Scientist: The target is a DUF1617 family protein from Carnobacteriaceae, possibly just one domain of it, and the binder is a nanobody, numbered sequentially along its chain.

Target: MKNYEIANINGVLMELLDQPIKGKLKFKLFKLKVELENKLKVVSETLKDVEDEEERTEIINEEQEVSFETFEESDLENLELSIRQLSALQPILKGEC

Starting nanobody: QVQLAESGGGLVQAGGSLRLSCAASGRLSDFDYAGWFRQAPGKERDFVAGIDIIFRNTYYADSVKGRFTITRDNYKNTLYLQMDSLKPEDTAVYYCKGDNSFNYFSVSGGVWGQGTLVTVSS

In silico complex, binder last:
Amino acid sequence: MKNYEIANINGVLMELLDQPIKGKLKFKLFKLKVELENKLKVVSETLKDVEDEEERTEIINEEQEVSFETFEESDLENLELSIRQLSALQPILKGEC
Amino acid sequence: QVQLAESGGGLVQAGGSLRLSCAASGRLSDFDYAGWFRQAPGKERDFVAGIDIIFRNTYYADSVKGRFTITRDNYKNTLYLQMDSLKPEDTAVYYCKGDNSFNYFSVSGGVWGQGTLVTVSS
């Protein structure tokens, strides 16, 4: 998963924090949030000393291994998502295109 | 430690616009996250808008989407909130926050400004 994808997914999860979310989906999203935050800390530390825009772009486009249970589209049906939010979540969906 | 100071608040008629400024005493890039919160009289402090300093993504509360715009000026170390189509419900003290966490809804920790009052009359 590319670092900018990790950041975009984490951003959607932050936008969802105040929504009441039921049952097992809440815990699944929480575990994902924790994993993404850990990966973003690595990126933040790496970018602290980078002032060159081309180097920054390279790092943002690098891949990290992200461990999570894939989500079904039916999991997302319980959430009120914008088209932008749904698009950002594609990398965590089973059978994304 | 970087200090934050808000300005640009005032009285405005409903449908009007205001631009809030948040000046940093140091570099905004020393934060991972910067944003705006507001507190209406008798209410808790609520998230308004934020910017991810690292990835440059912006975030908005649903109540302000499409009306408010967060930006920053790297040369001036200043965070801006452009507020358009203002409603009486937007009346609050607006606070600037800088933070190094990835949970921008938290009111714990971080660096806060003193606040600037925005009053929207009908």

What is the site like?

Colleague: It is mostly helical, with the target's nonpolar Met14, Leu40, Val43 and Leu47 among charged residues such as Glu15, Lys48 and Glu53. All structures and binding effects here come from computation, not experiment. Each mutant is built on and compared with the working design, the best nanobody so far.

Scientist: In Y33W+Y104V, the binder's Tyr33 has no steady contact and its Tyr104 rests on the target's Met14. Is predicted binding stronger or weaker?

Colleague: Neither, about on par. Both new side chains pack on Met14, so the larger one may offset the smaller. The working design stays.

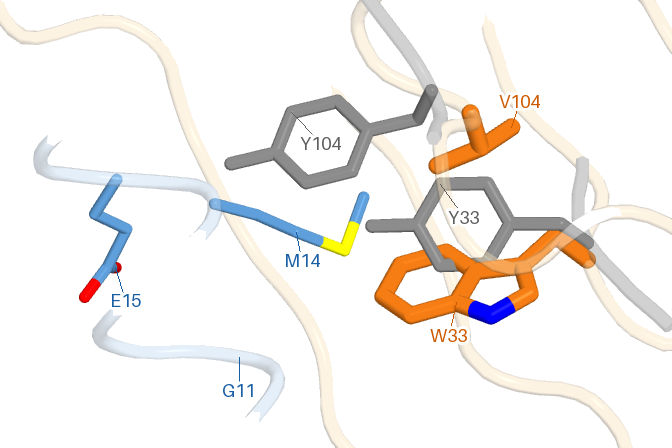
Y33W+Y104V near the target's Gly11, Met14 and Glu15, with old side chains gray, new ones orange and target residues blue. These views use one predicted model apiece and draw its polar contacts as dashes; only those that persist from model to model count as bonds in the text.

Scientist: R56K+N57S alters CDR2. The binder's Arg56 forms a salt bridge with the target's Glu53 and lies against the target's own Arg56, while Asn57 hydrogen-bonds to the target's Asn8. What is the predicted outcome?

Colleague: Impaired binding, with no reliable pose. Keeping a positive charge is not enough here; arginine's flat tip or asparagine's reach may matter.

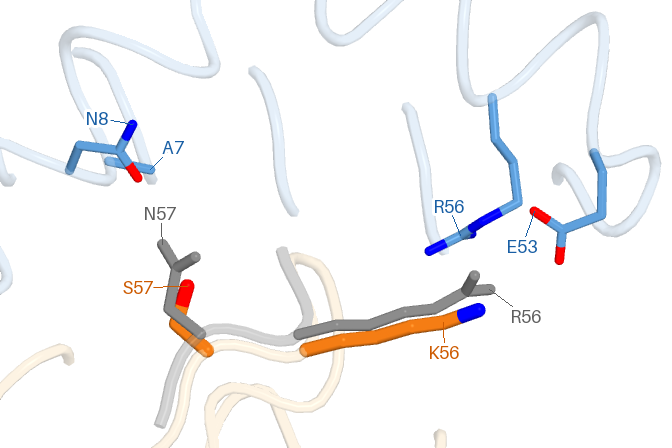
R56K+N57S near the target's Ala7, Asn8, Glu53 and Arg56.

Scientist: T58I changes a CDR2 threonine with no steady contact. Is the mutant predicted to bind worse?

Colleague: No, about the same. Isoleucine also stays clear of the target, which probably explains it.

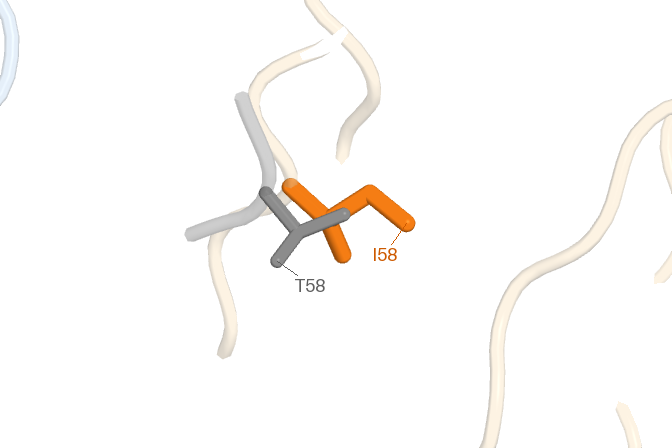
T58I, with no target residue close enough to draw.

Scientist: Y33V+R56Y replaces the noncontacting Tyr33 and the arginine paired with the target's Glu53. A predicted gain or loss?

Colleague: Seemingly a loss, and the pose is uncertain. Tyrosine cannot form that salt bridge, though either mutation could be responsible.

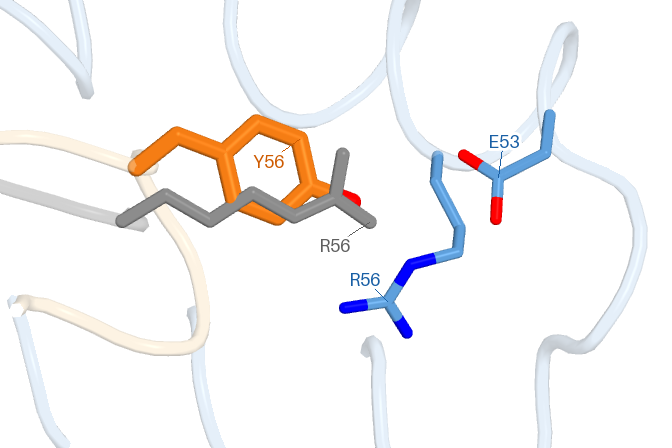
R56Y near the target's Glu53 and Arg56.

Scientist: The binder's Tyr59 covers the target's Gly11 and Glu15, and its Phe102, in CDR3, lies on Glu37, Leu40 and Lys41. With Y59F+F102Y, do we lose predicted affinity?

Colleague: No, it is roughly kept. Both rings retain their partners, and Tyr102 adds the target's Ser44. The hydroxyls appear to matter little, and the mutant is not adopted.

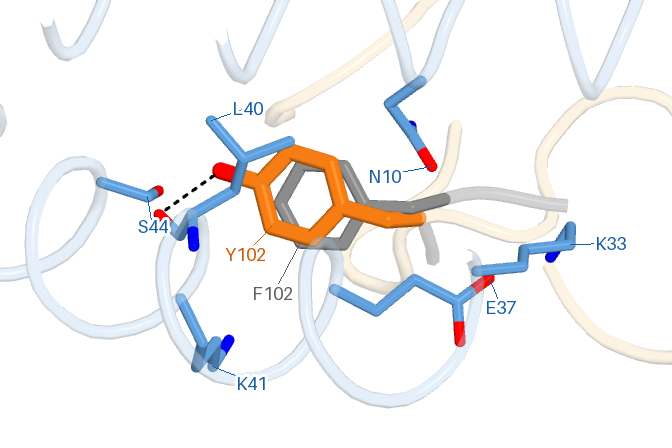
F102Y near the target's Asn10, Lys33, Glu37, Leu40, Lys41 and Ser44.

Scientist: F55Y+F102H changes that same Phe102, plus Phe55, which nestles among the target's Asn3, Tyr4, Ala7, Leu40, Val43 and Ile60. Stronger or weaker in the model?

Colleague: Much weaker, without a trustworthy pose. Both rings become more polar, and burying polar groups against nonpolar surface is probably costly.

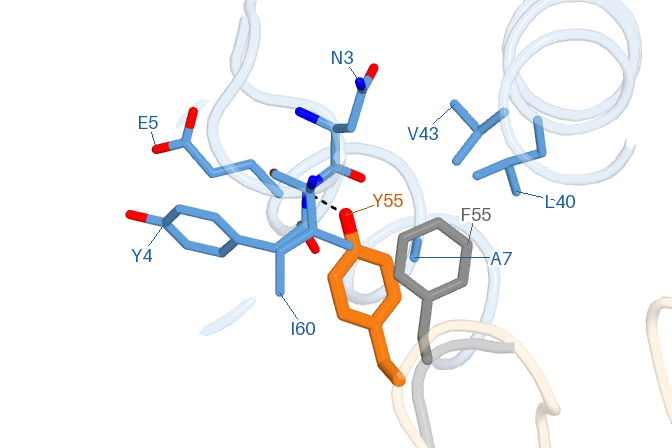
F55Y near the target's Asn3, Tyr4, Glu5, Ala7, Leu40, Val43 and Ile60.

Scientist: Asp32, in CDR1, hydrogen-bonds to the target's Ser44. How would you characterise the prediction for D32Q?

Colleague: Greatly improved binding, making this the working design. Gln32 keeps the bond. The binder's Ile54 now meets Ser44, and its Phe55 trades the target's Asn3 and Tyr4 for Leu47. A longer, neutral side chain may let the loops settle better.

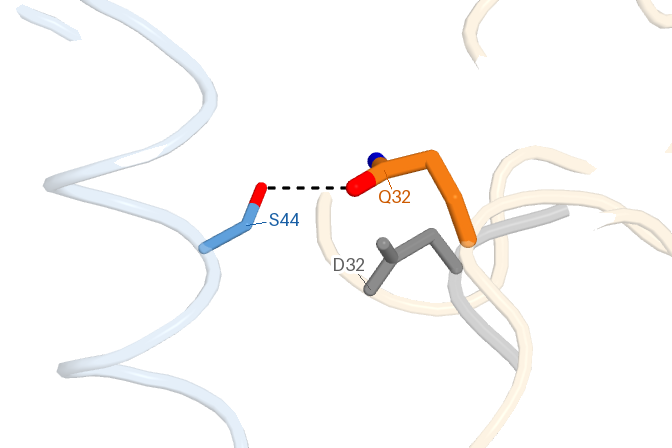
D32Q beside the target's Ser44.

Scientist: The binder's Asn103 packs against the target's Met14. Is predicted binding worse after N103D?

Colleague: No, about the same. Asp103 forms a salt bridge with the target's Lys33 but sits near its Glu37, so attraction and repulsion may cancel. Asn103 stays.

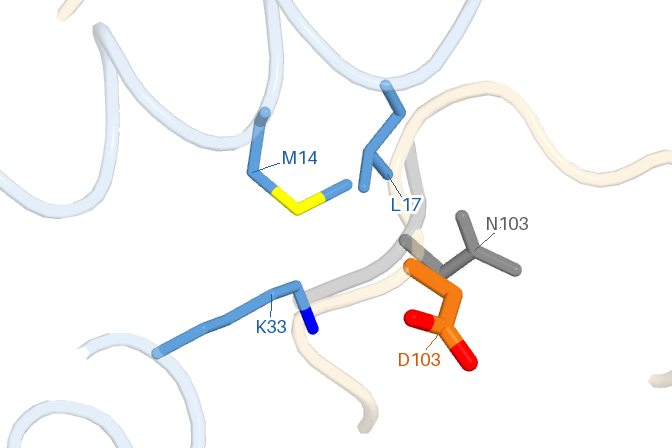
N103D near the target's Met14, Leu17 and Lys33.

Scientist: R56D+F102D replaces the arginine bridging to the target's Glu53 and the ring on its Glu37 and Leu40. Gain or loss, as modelled?

Colleague: Seemingly a large loss, with no dependable pose. Each aspartate would face a glutamate, so repulsion plausibly adds to lost packing.

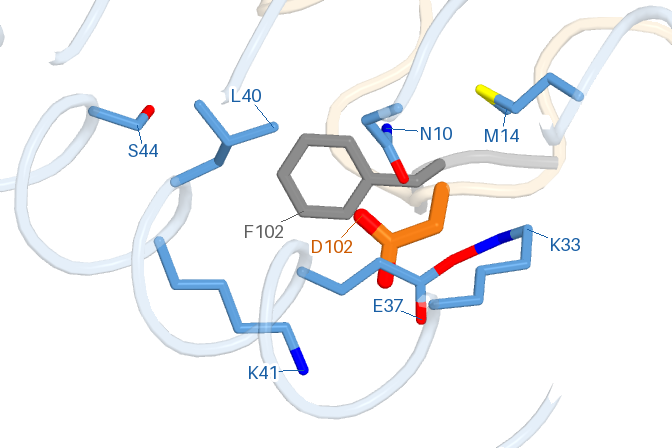
F102D near the target's Asn10, Met14, Lys33, Glu37, Leu40, Lys41 and Ser44.

Scientist: R56D+Y59L changes that arginine and the ring over the target's Gly11 and Glu15. Do we lose predicted affinity?

Colleague: Yes, it falls sharply, and the pose is unresolved. Charge reversal is again a suspect, but leucine may also cover the helix poorly.

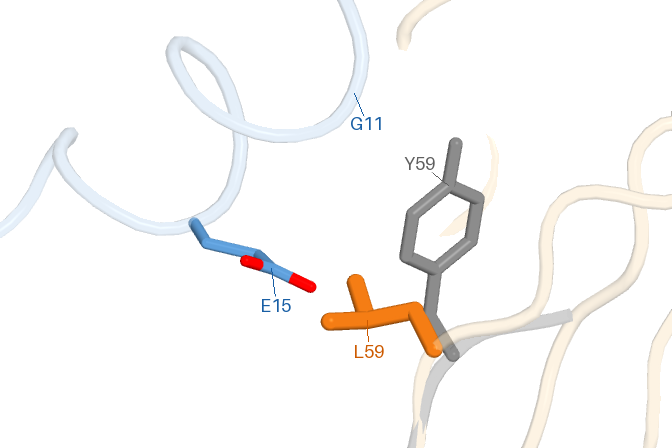
Y59L near the target's Gly11 and Glu15.

Scientist: S29E+Y59K changes the same ring, plus CDR1's Ser29, which grazes the target's Lys48. Is it predicted to be stronger or weaker?

Colleague: Far weaker. Glu29 still only brushes Lys48, while Lys59 forms a salt bridge with the target's Glu15 but leaves Gly11. Glycine exposes a flat patch of helix, which may suit a ring better, though Glu29 could share the blame.

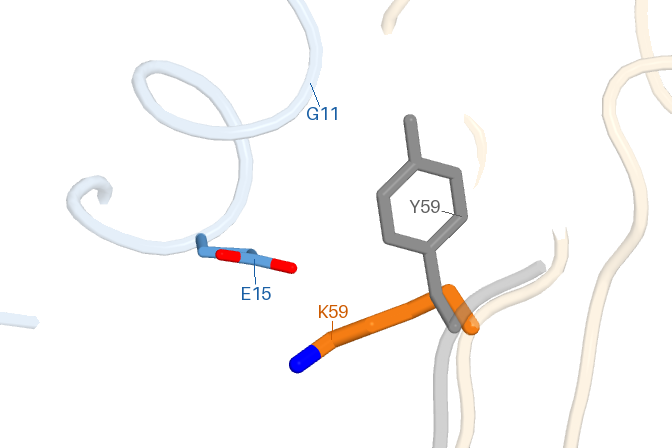
Y59K near the target's Gly11 and Glu15.

Scientist: S29K+Y104F changes that lightly touching serine and the tyrosine on the target's Met14. What is the computed outcome?

Colleague: Improved binding, and a new working design. Lys29 packs on the target's Lys48 and hydrogen-bonds to the backbone of Lys48 and Val50. Phe104 hardly reaches Met14, which the binder's Tyr33 now contacts. Lysine's reach may help, but the mutations are not separated.

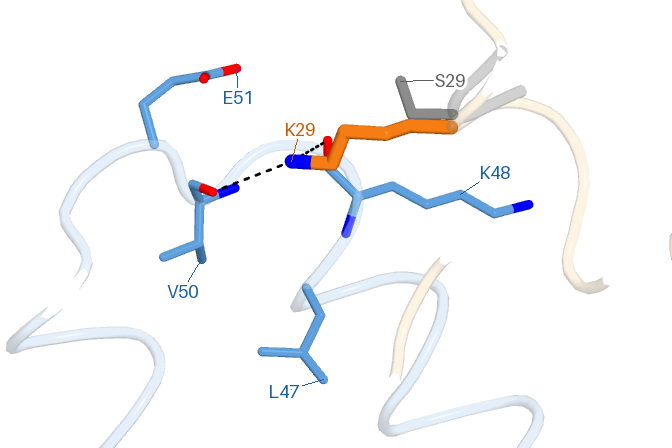
S29K near the target's Leu47, Lys48, Val50 and Glu51.

Scientist: The binder's Arg27 forms a salt bridge with the target's Asp49, and its Phe104 skims Met14. Does R27M+F104N bind worse in the model?

Colleague: Yes, much worse. Met27 has no steady partner, Asn104 only skims Met14, and the binder's Lys29 loses its contacts. Arg27 may help hold CDR1 in place.

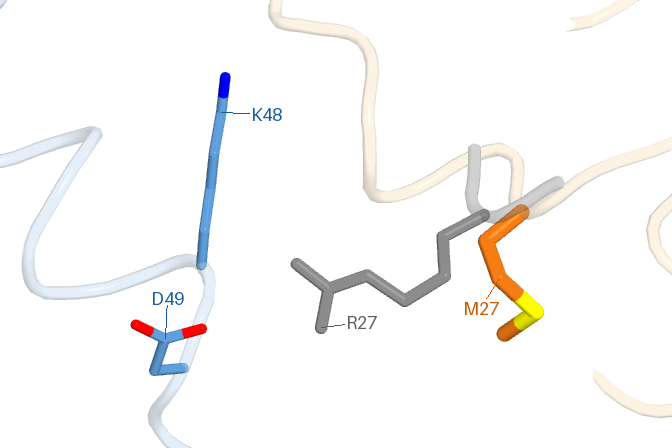
R27M near the target's Lys48 and Asp49.

Scientist: F55K+R56E replaces the ring among the target's Leu40, Val43 and Leu47 and the arginine paired with its Glu53. A predicted gain or loss?

Colleague: Seemingly a heavy loss, with no convincing pose. It would put a charge in a nonpolar pocket and an acid beside an acid, both probably unfavorable.

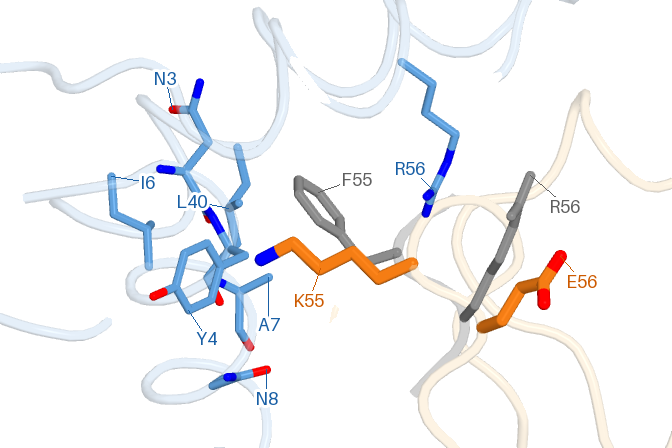
F55K+R56E laid onto the earlier design's pose, near the target's Asn3, Tyr4, Ile6, Ala7, Asn8, Leu40 and Arg56.

Scientist: The binder's Tyr33 and Phe105 both touch the target's Met14, and Phe105 also touches Glu15. With Y33V+F105K, do we lose predicted affinity?

Colleague: No, we gain it, and this becomes the working design. Val33 makes no steady contact, Lys105 hydrogen-bonds to Glu15's backbone, and the binder's Phe104 settles onto Met14 and Glu15. Removing two rings may give the remaining one room.

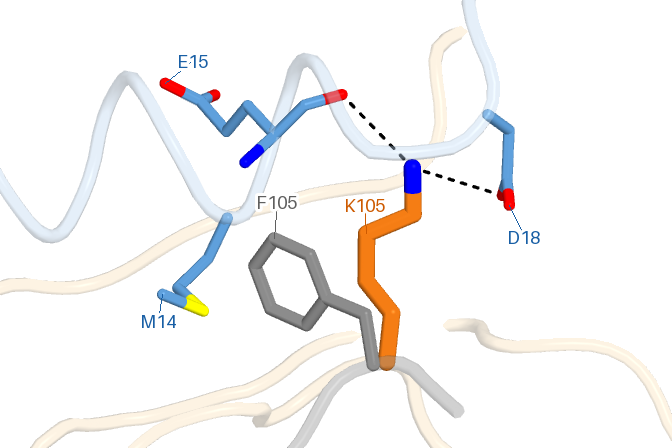
F105K near the target's Met14, Glu15 and Asp18.

Scientist: In F55L+N57T, the binder's Phe55 contacts the target's Ala7, Leu40, Val43 and Leu47, and its Asn57 bonds to Asn8. Stronger or weaker, by prediction?

Colleague: Much weaker. Of those partners, Leu55 keeps only Leu40, though it gains a backbone hydrogen bond with the target's Arg56. Thr57 loses Asn8, and CDR1 loses several backbone bonds. The smaller side chains probably fit less snugly.

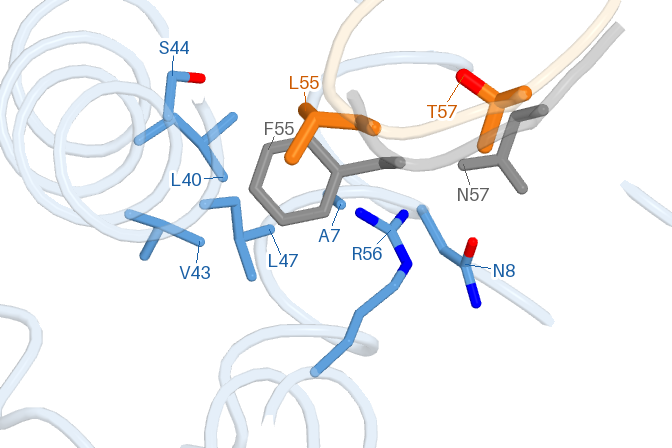
F55L+N57T near the target's Ala7, Asn8, Leu40, Val43, Ser44, Leu47 and Arg56.

Scientist: The binder's Lys29 now bonds to the backbone of the target's Leu47, Lys48 and Val50 and forms a salt bridge with Glu51. What is predicted for K29V?

Colleague: Severely impaired binding. Val29 has no steady contact, and the binder's Arg27 loses its backbone bond to Lys48. This single mutation suggests lysine anchors CDR1, probably by capping exposed carbonyls where the target's helix ends.

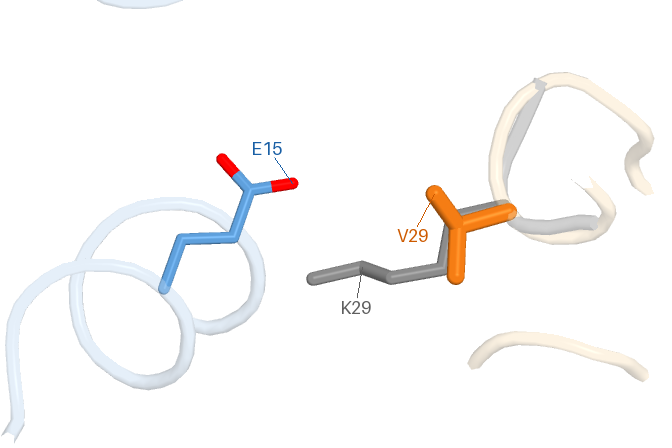
K29V, with the old binder laid onto the new pose and the target's Glu15 drawn.

Scientist: The binder's Lys105 bonds to the backbone of the target's Glu15. Is predicted binding worse after K105Y?

Colleague: Yes, it is worse. Tyr105 loses that bond and only grazes the target's Met14 and Asp18. A flexible, positive side chain seems to suit this acidic edge better.

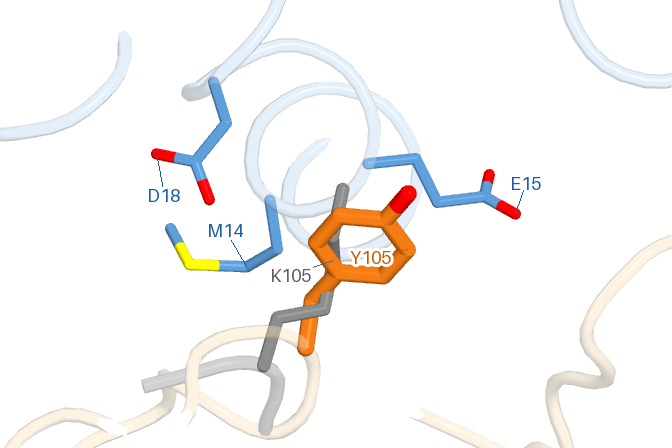
K105Y near the target's Met14, Glu15 and Asp18.

Scientist: Which design is best overall?

Colleague: The one carrying S29K+D32Q+Y33V+Y104F+F105K. It is predicted to bind far better than the start, with a confidently modelled interface.

Final nanobody: QVQLAESGGGLVQAGGSLRLSCAASGRLKDFQVAGWFRQAPGKERDFVAGIDIIFRNTYYADSVKGRFTITRDNYKNTLYLQMDSLKPEDTAVYYCKGDNSFNFKSVSGGVWGQGTLVTVSS

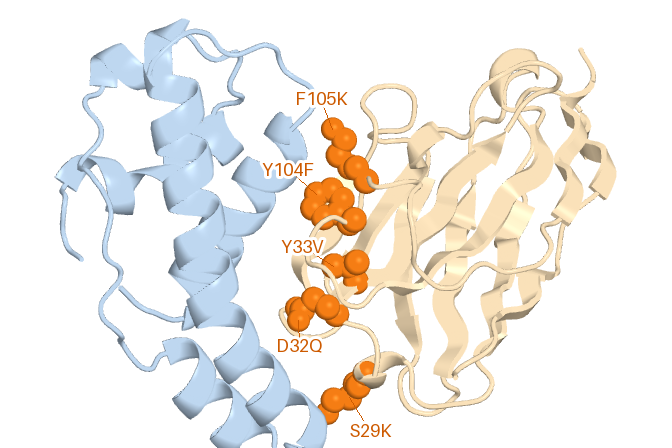
The final complex, target pale blue and binder pale orange, with side chains that differ from the start as orange spheres.

Scientist: So what does this target want from a binder?

Colleague: The predictions favor an aromatic core with polar anchors around it. The binder's Phe55 fills the pocket by the target's Leu40 and Val43, phenylalanine or tyrosine serves at binder positions 59 and 102, and Phe104 covers the target's Met14. The binder's Arg27, Arg56 and Asn57 meet the target's Asp49, Glu53 and Asn8 respectively. Those assignments rest on paired mutations, so they are tentative.

Single mutations give firmer support for neutral Gln32 at the target's Ser44, and for lysines at binder positions 29 and 105 that reach the target's backbone. The predictions argue against replacing the binder's Arg56, shrinking or adding polarity to its Phe55, putting acids opposite the target's glutamates, or giving up a well-packed ring just to gain a salt bridge.